The target is a DUF1330 domain-containing protein from Vibrio aestuarianus.

Target sequence: MYEFLVGLEVSNDEVYSDYRSAMKPILKSFGGSFGFDFVVSEVLLSEVDDPINRVFTIRFPSQTAAEAFFSDSEYLKIKAQYFDASVSHTTIISSYEKAT

Starting nanobody, numbered sequentially along the chain: QVQLVESGGGSVQAGGSLRLSCAASGKTDSIKVFGWFRQAPGKEREGVAALWRKSGRTYYADSVKGRFTVSLDNAKNTVYLQMNSLKPEDTALYYCAALKAGLLGGLIPFLYDYWGQGTQVTVSA

Folding the sequences together gives this model.
Amino acid sequence: MYEFLVGLEVSNDEVYSDYRSAMKPILKSFGGSFGFDFVVSEVLLSEVDDPINRVFTIRFPSQTAAEAFFSDSEYLKIKAQYFDASVSHTTIISSYEKAT
Amino acid sequence: QVQLVESGGGSVQAGGSLRLSCAASGKTDSIKVFGWFRQAPGKEREGVAALWRKSGRTYYADSVKGRFTVSLDNAKNTVYLQMNSLKPEDTALYYCAALKAGLLGGLIPFLYDYWGQGTQVTVSA
Repeated sequence: MYEFLVGLEVSNDEVYSDYRSAMKPILKSFGGSFGFDFVVSEVLLSEVDDPINRVFTIRFPSQTAAEAFFSDSEYLKIKAQYFDASVSHTTIISSYEKAT
Repeated sequence: QVQLVESGGGSVQAGGSLRLSCAASGKTDSIKVFGWFRQAPGKEREGVAALWRKSGRTYYADSVKGRFTVSLDNAKNTVYLQMNSLKPEDTALYYCAALKAGLLGGLIPFLYDYWGQGTQVTVSA
């Protein structure tokens, strides 16, 4: 399993919810899934200046599957329509191989 | 909406130096990280260096630490890679890349949003 730990600044909760609904079927078709998903009440310490109000893990069967998903033409349309309009900052906190 | 153009590649003998430039144009305000990547013939693309625009933080692949320096001229929207003590194994096509997201701890090519066309570096023994 290949996993990302991601922090976001979500600027529009409703549009971001539309993003999640639209992208989930495509994510599943690449074998991907979410793990943890948190709304952040307060950032106490951060290595970056960008705000973070949402934290989640997203995982794939392999790094190749992750690459295929993030470059998929239908996903990119959904990202442009919903994610880019609802997320003002993205921080990739970590990525790693995870034992299944 | 962001264009990246690399320059400064060429041929040099081992132990020599080269300085690569990457001029960024378009909607560059969205860029948080500049990265340098390279791909040798028959090998996968690998990360070389990254620079976080706001903080000035840098990150280097172990194979280039102490030899390569990434820097940014904000006034010119140009990122540089100073390559010293070059080795034949540094021979590759070098790419500039830009990332709208913050990235901690890694040089992961598929996360980068914008890519240049590459500039060739050849280091002879």

All structures and binding outcomes here are computed predictions, with no affinity measurements behind them.

## Mutant 1: I108M

With I108M in the nanobody's CDR3, the modelled interface deteriorates. Isoleucine only grazes target Y2 and S95, and methionine cannot be placed reliably, so the contacts leave the loss unexplained. The starting design stays.

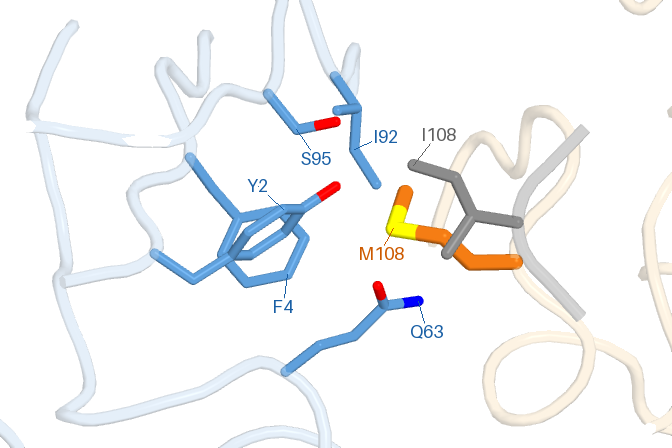
I108M near target Y2, F4 and S95, with the old side chain gray, the new one orange and target residues blue. The close-ups each come from a single predicted structure, whose polar contacts are dashed; the text follows the consensus of the predictions, so the two can differ.

## Mutant 2: L104M

The CDR3 substitution L104M leaves predicted binding about the same and is not kept. Methionine loses leucine's contact with target T91 but still lies against E47, V48 and I93 and retains the backbone hydrogen bond to I92. Another nonpolar chain of similar size apparently serves here.

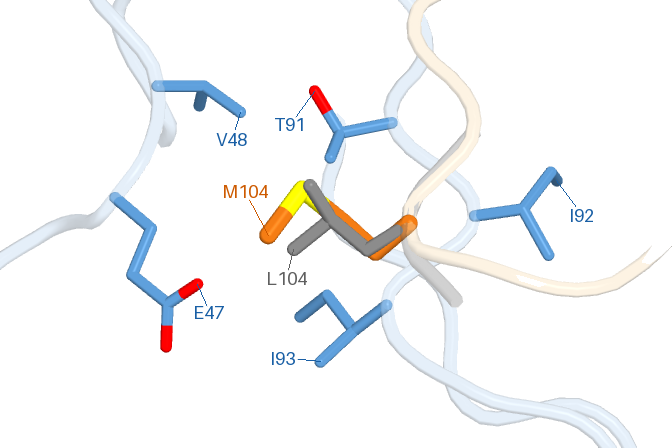
L104M with target E47, V48, T91, I92 and I93.

## Mutant 3: W52L

W52L, in CDR2, gives a predicted gain and becomes the best design so far. Tryptophan has no stable target contact and leucine only brushes target V48, while binder F110 loses contact with target F70. The contacts do not explain the gain, though a smaller side chain may let the neighboring loops settle better.

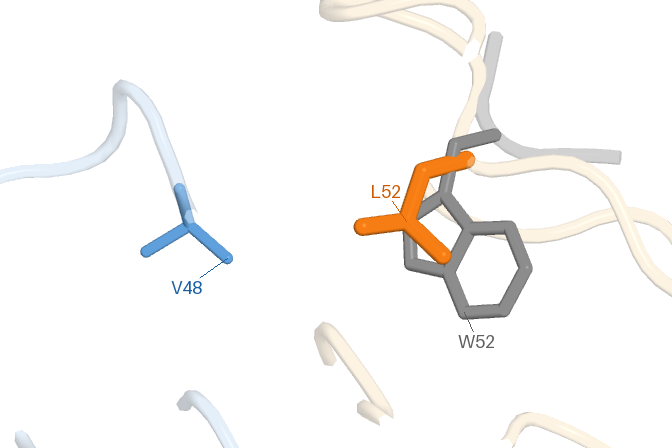
W52L beside target V48.

## Mutant 4: K54H

Expected affinity is essentially unchanged by K54H in CDR2. Lysine rests against target D49, whereas histidine finds no lasting partner, suggesting that this contact contributes little. Lysine stays.

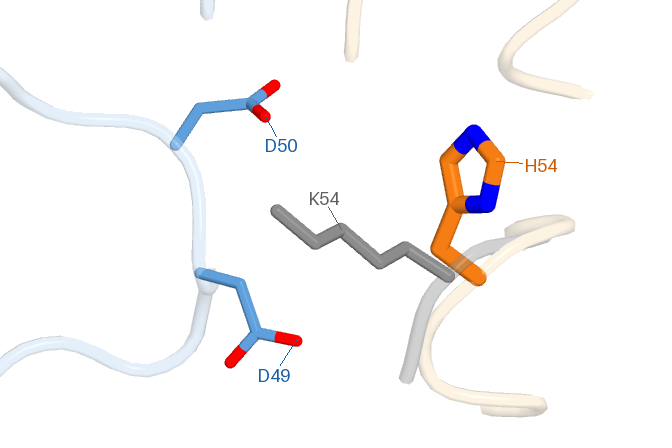
K54H near target D49 and D50.

## Mutant 5: F110P

A large predicted loss follows F110P in CDR3, and it is discarded. Phenylalanine lies against target strand residue F4 and helix residues Q63, A66 and E67, while proline has no dependable modelled position. Removing the broad ring probably uncovers this patch, and proline may also distort the loop.

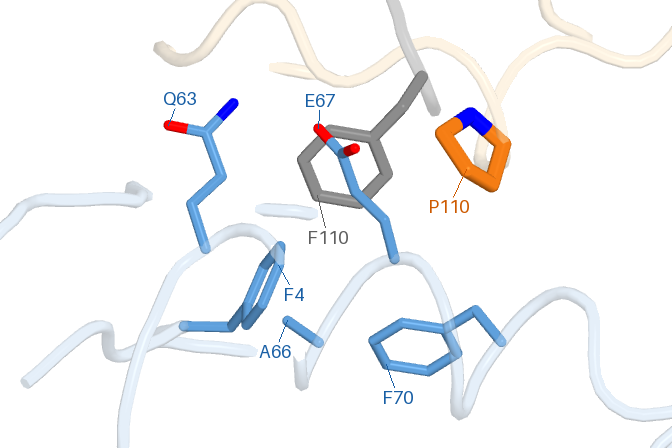
F110P with target F4, Q63, A66, E67 and F70.

## Mutant 6: K32Y

K32Y, in CDR1, is computed to be unfavorable and is dropped. Lysine forms a salt bridge with target D50 and a hydrogen bond to H89. Tyrosine keeps that hydrogen bond and leans on H89, but the added packing seems a poor exchange for the charge pair.

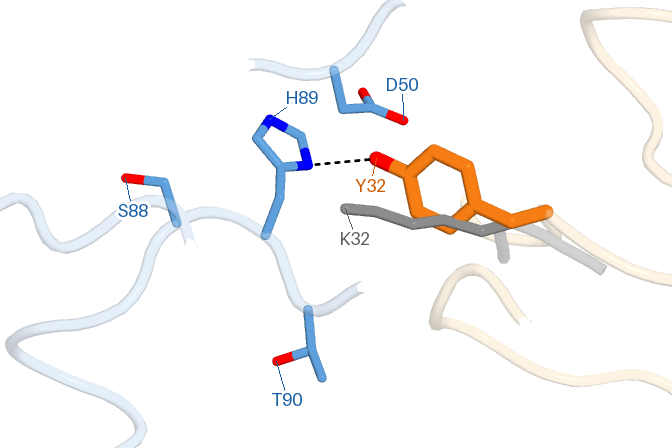
K32Y with target D50, S88, H89 and T90.

## Mutant 7: R57Y

The CDR2 substitution R57Y is expected to reduce affinity, so arginine stays. Both side chains lie against target E47, but only arginine forms a salt bridge with it. That difference need not be the cause, since a rigid aromatic ring may simply fit poorly beside this acidic loop.

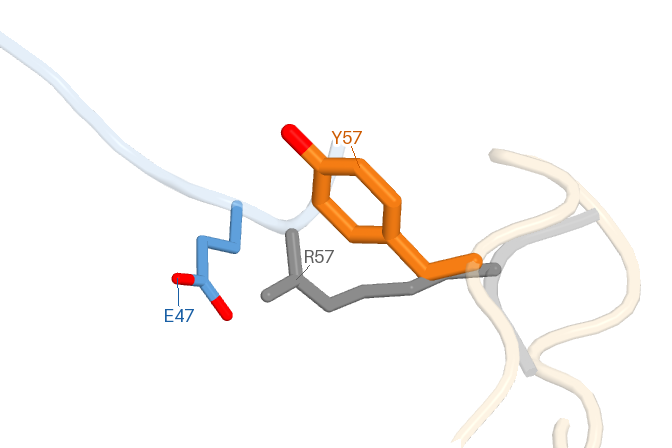
R57Y beside target E47.

## Mutant 8: L103F

The modelled interface improves with L103F in CDR3, which is carried forward alongside W52L. Phenylalanine, like leucine, rests on target I92, and binder I108 now packs against target Y2. The larger ring may cover the nonpolar strand surface better and help seat the rest of the loop.

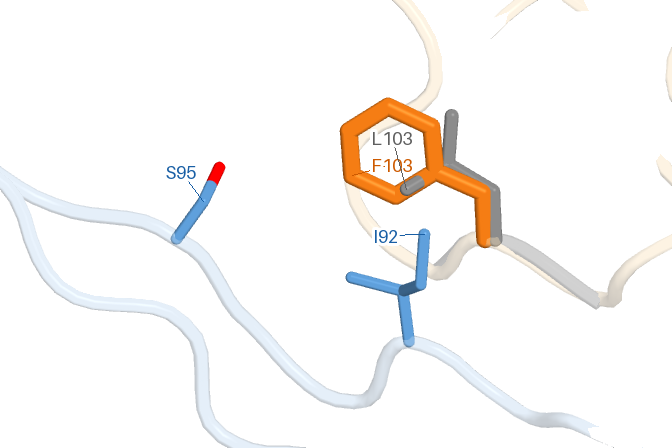
L103F with target I92 and S95.

## Mutant 9: K54R

K54R makes no clear difference to predicted binding and is not adopted. Arginine preserves the CDR2 contact with target D49 and adds a salt bridge to it. Such a pair may gain little because both charges are already well solvated by water.

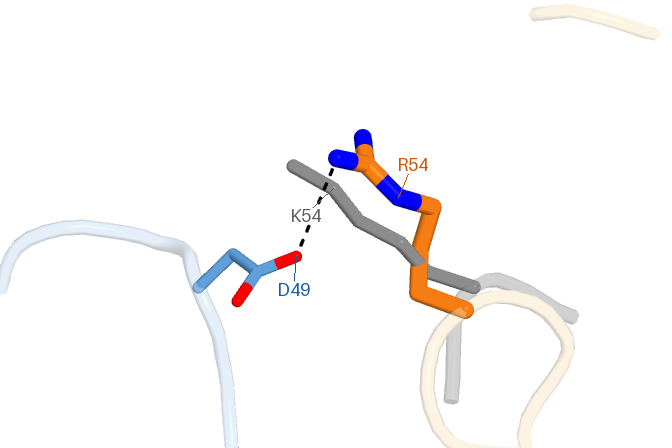
K54R beside target D49.

## Mutant 10: G102N

G102N, in CDR3, is computed to be favorable and joins the best design so far. Glycine offers only backbone hydrogen bonds to target strand residues T90 and I92. Asparagine retains these, packs against V48 and T91, and hydrogen-bonds to D50. Its small, neutral amide appears to fill unused space while giving the target's carboxylate a donor.

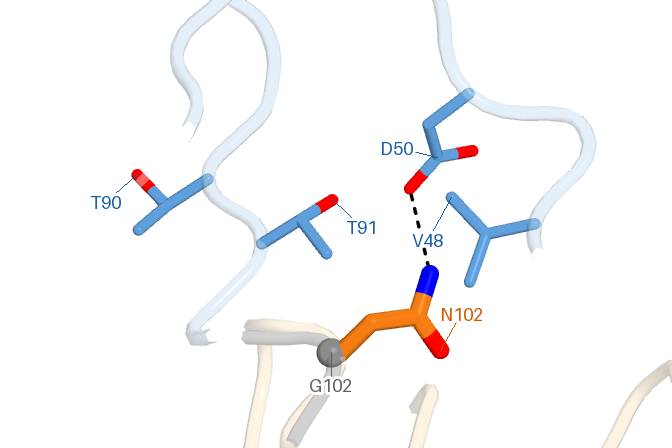
G102N with target V48, D50, T90 and T91.

## Mutant 11: L104D

With L104D, the modelled interface deteriorates sharply, and leucine stays. The backbone hydrogen bond to target I92 survives, but leucine's packing on E47 and I93 is gone, and aspartate brings a negative charge close to E47. Binder R57 also stops packing against E47, although binder F110 gains contact with target F4. Since methionine is tolerated here, repulsion and lost nonpolar contact are the likely causes.

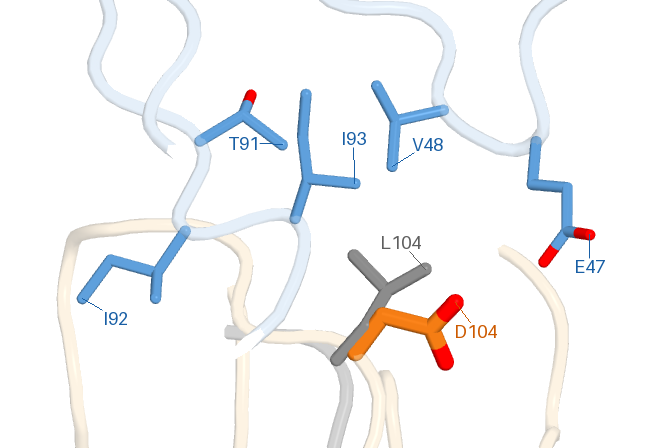
L104D with target E47, V48, T91, I92 and I93.

## Mutant 12: R57N

Predicted binding holds roughly steady with R57N, which is not retained. Asparagine hardly reaches target E47, giving up both the packing and the salt bridge of arginine. The charge pair therefore looks dispensable, and the earlier loss with tyrosine more plausibly reflects its bulk or shape.

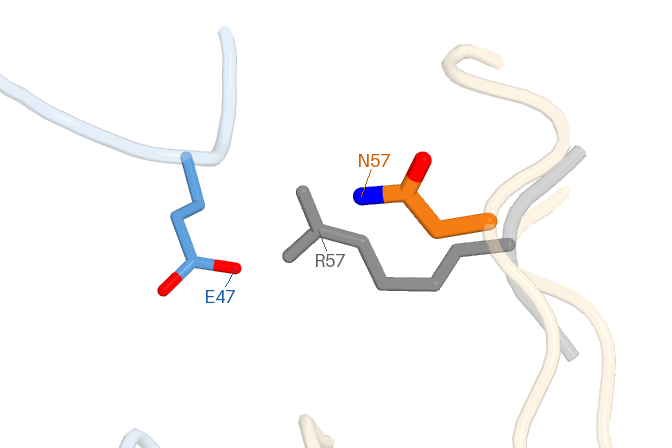
R57N beside target E47.

## Mutant 13: F110L

F110L is expected to reduce affinity greatly and is set aside. Leucine keeps contact with target E67 and reaches F70, but loses Q63 and A66, and binder R57 no longer packs against target E47. Taken with the proline mutant, this suggests that the helix face needs a broad, flat ring and that nonpolar character alone is insufficient.

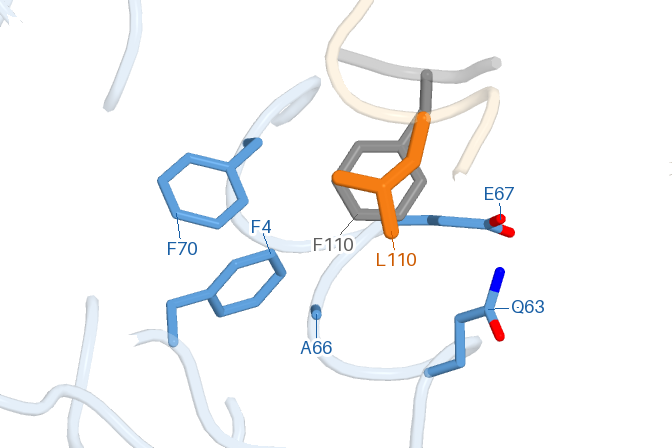
F110L with target F4, Q63, A66, E67 and F70.

## Mutant 14: V33T

V33T, in CDR1, brings a predicted gain and enters the best design so far. Neither valine nor threonine makes a persistent target contact, but binder N102 acquires a hydrogen bond to target T91. The effect is presumably indirect, with the similarly sized but polar threonine adjusting how CDR3 sits.

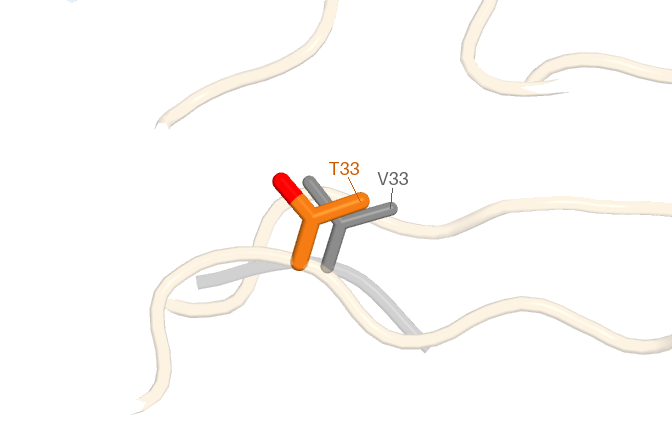
V33T, with no target residue close enough to be drawn.

## Mutant 15: K32R

K32R is computed to be about neutral, so lysine remains. Arginine keeps the salt bridge to target D50 and the hydrogen bond to H89. It adds packing on D50, while binder K54 loses its packing on target D49. Either basic residue seems to meet the need that tyrosine does not.

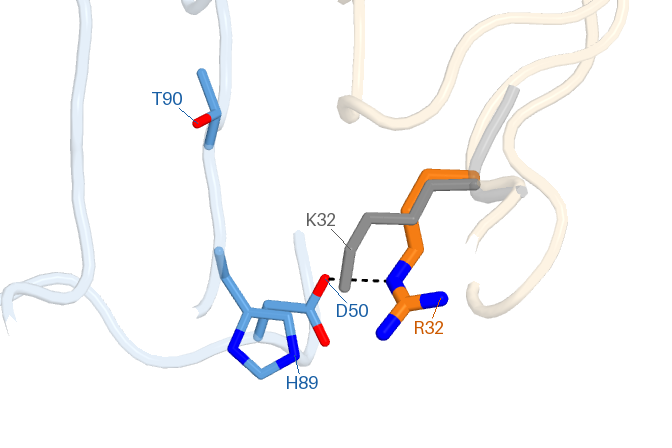
K32R with target D50, H89 and T90.

## Mutant 16: N102D

A predicted loss accompanies N102D, and asparagine stays. Aspartate preserves the backbone hydrogen bonds and the packing on target V48 and T91, but trades side-chain hydrogen bonds to D50 and T91 for one to H89. With shape nearly unchanged, the probable fault is placing a negative charge where a donor faced D50.

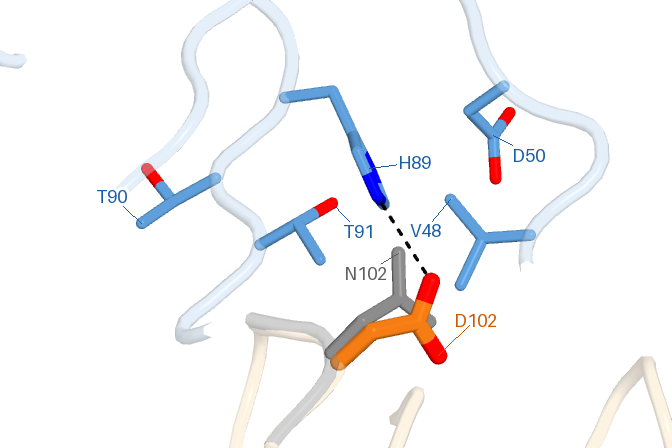
N102D with target V48, D50, H89, T90 and T91.

## Mutant 17: L52F

L52F is computed to be strongly unfavorable and is not kept. Phenylalanine packs against target V48, which leucine only skims, so contacts alone do not account for the loss. Both aromatic residues tried here fare worse than leucine, which may mean that a ring crowds the surrounding loops.

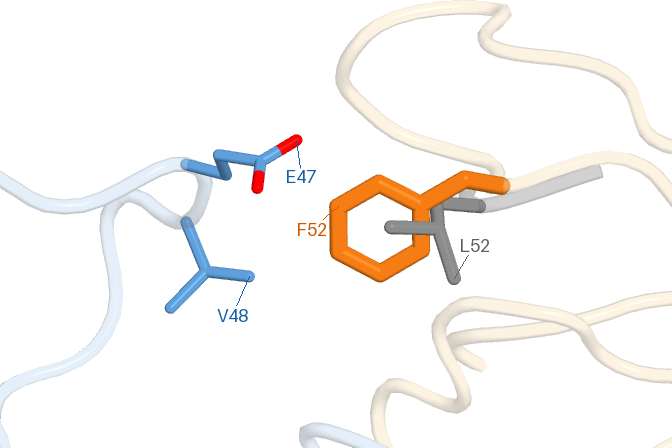
L52F with target E47 and V48.

## What the target wants

The best design overall carries V33T, W52L, G102N and L103F. It shows a large predicted gain over the start, and its interface is modelled with confidence.

Final sequence: QVQLVESGGGSVQAGGSLRLSCAASGKTDSIKTFGWFRQAPGKEREGVAALLRKSGRTYYADSVKGRFTVSLDNAKNTVYLQMNSLKPEDTALYYCAALKANFLGGLIPFLYDYWGQGTQVTVSA

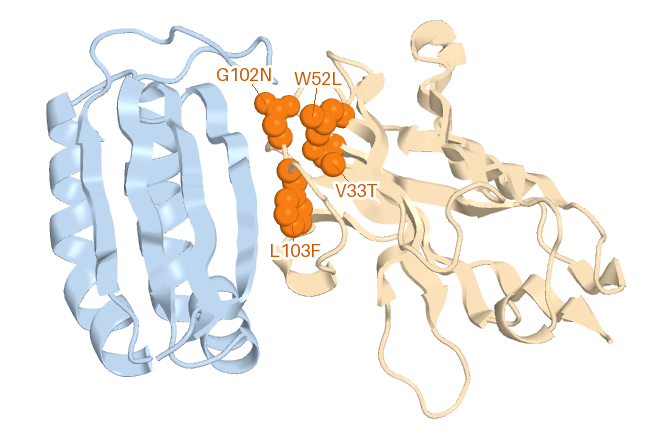
The whole final complex, with the target pale blue, the binder pale orange and side chains that differ from the start as orange spheres.

The predictions favor a CDR3 that pairs its backbone with the target strand at T90 and I92, through binder positions 102 and 104. On the binder, position 102 does best with a neutral amide reaching target D50 and T91, and 103 with an aromatic ring over target I92. Position 104 suits leucine or methionine against target E47 and I93. Binder F110, spanning target F4, Q63, A66 and E67, appears especially hard to replace. Binder A101, I108 and L111 add contacts with target T90, Y2 and F4, respectively.

Facing the target's acidic loop, the predictions favor lysine or arginine at binder position 32, paired with target D50, while salt bridges from binder positions 54 and 57 appear optional. Residues with little direct contact also matter, with threonine preferred at binder position 33 and leucine at 52.

The binder substitutions to avoid, by these predictions, are aspartate at 102 or 104, the aromatic residues tried at 32, 52 and 57, methionine at 108, and proline or leucine at 110.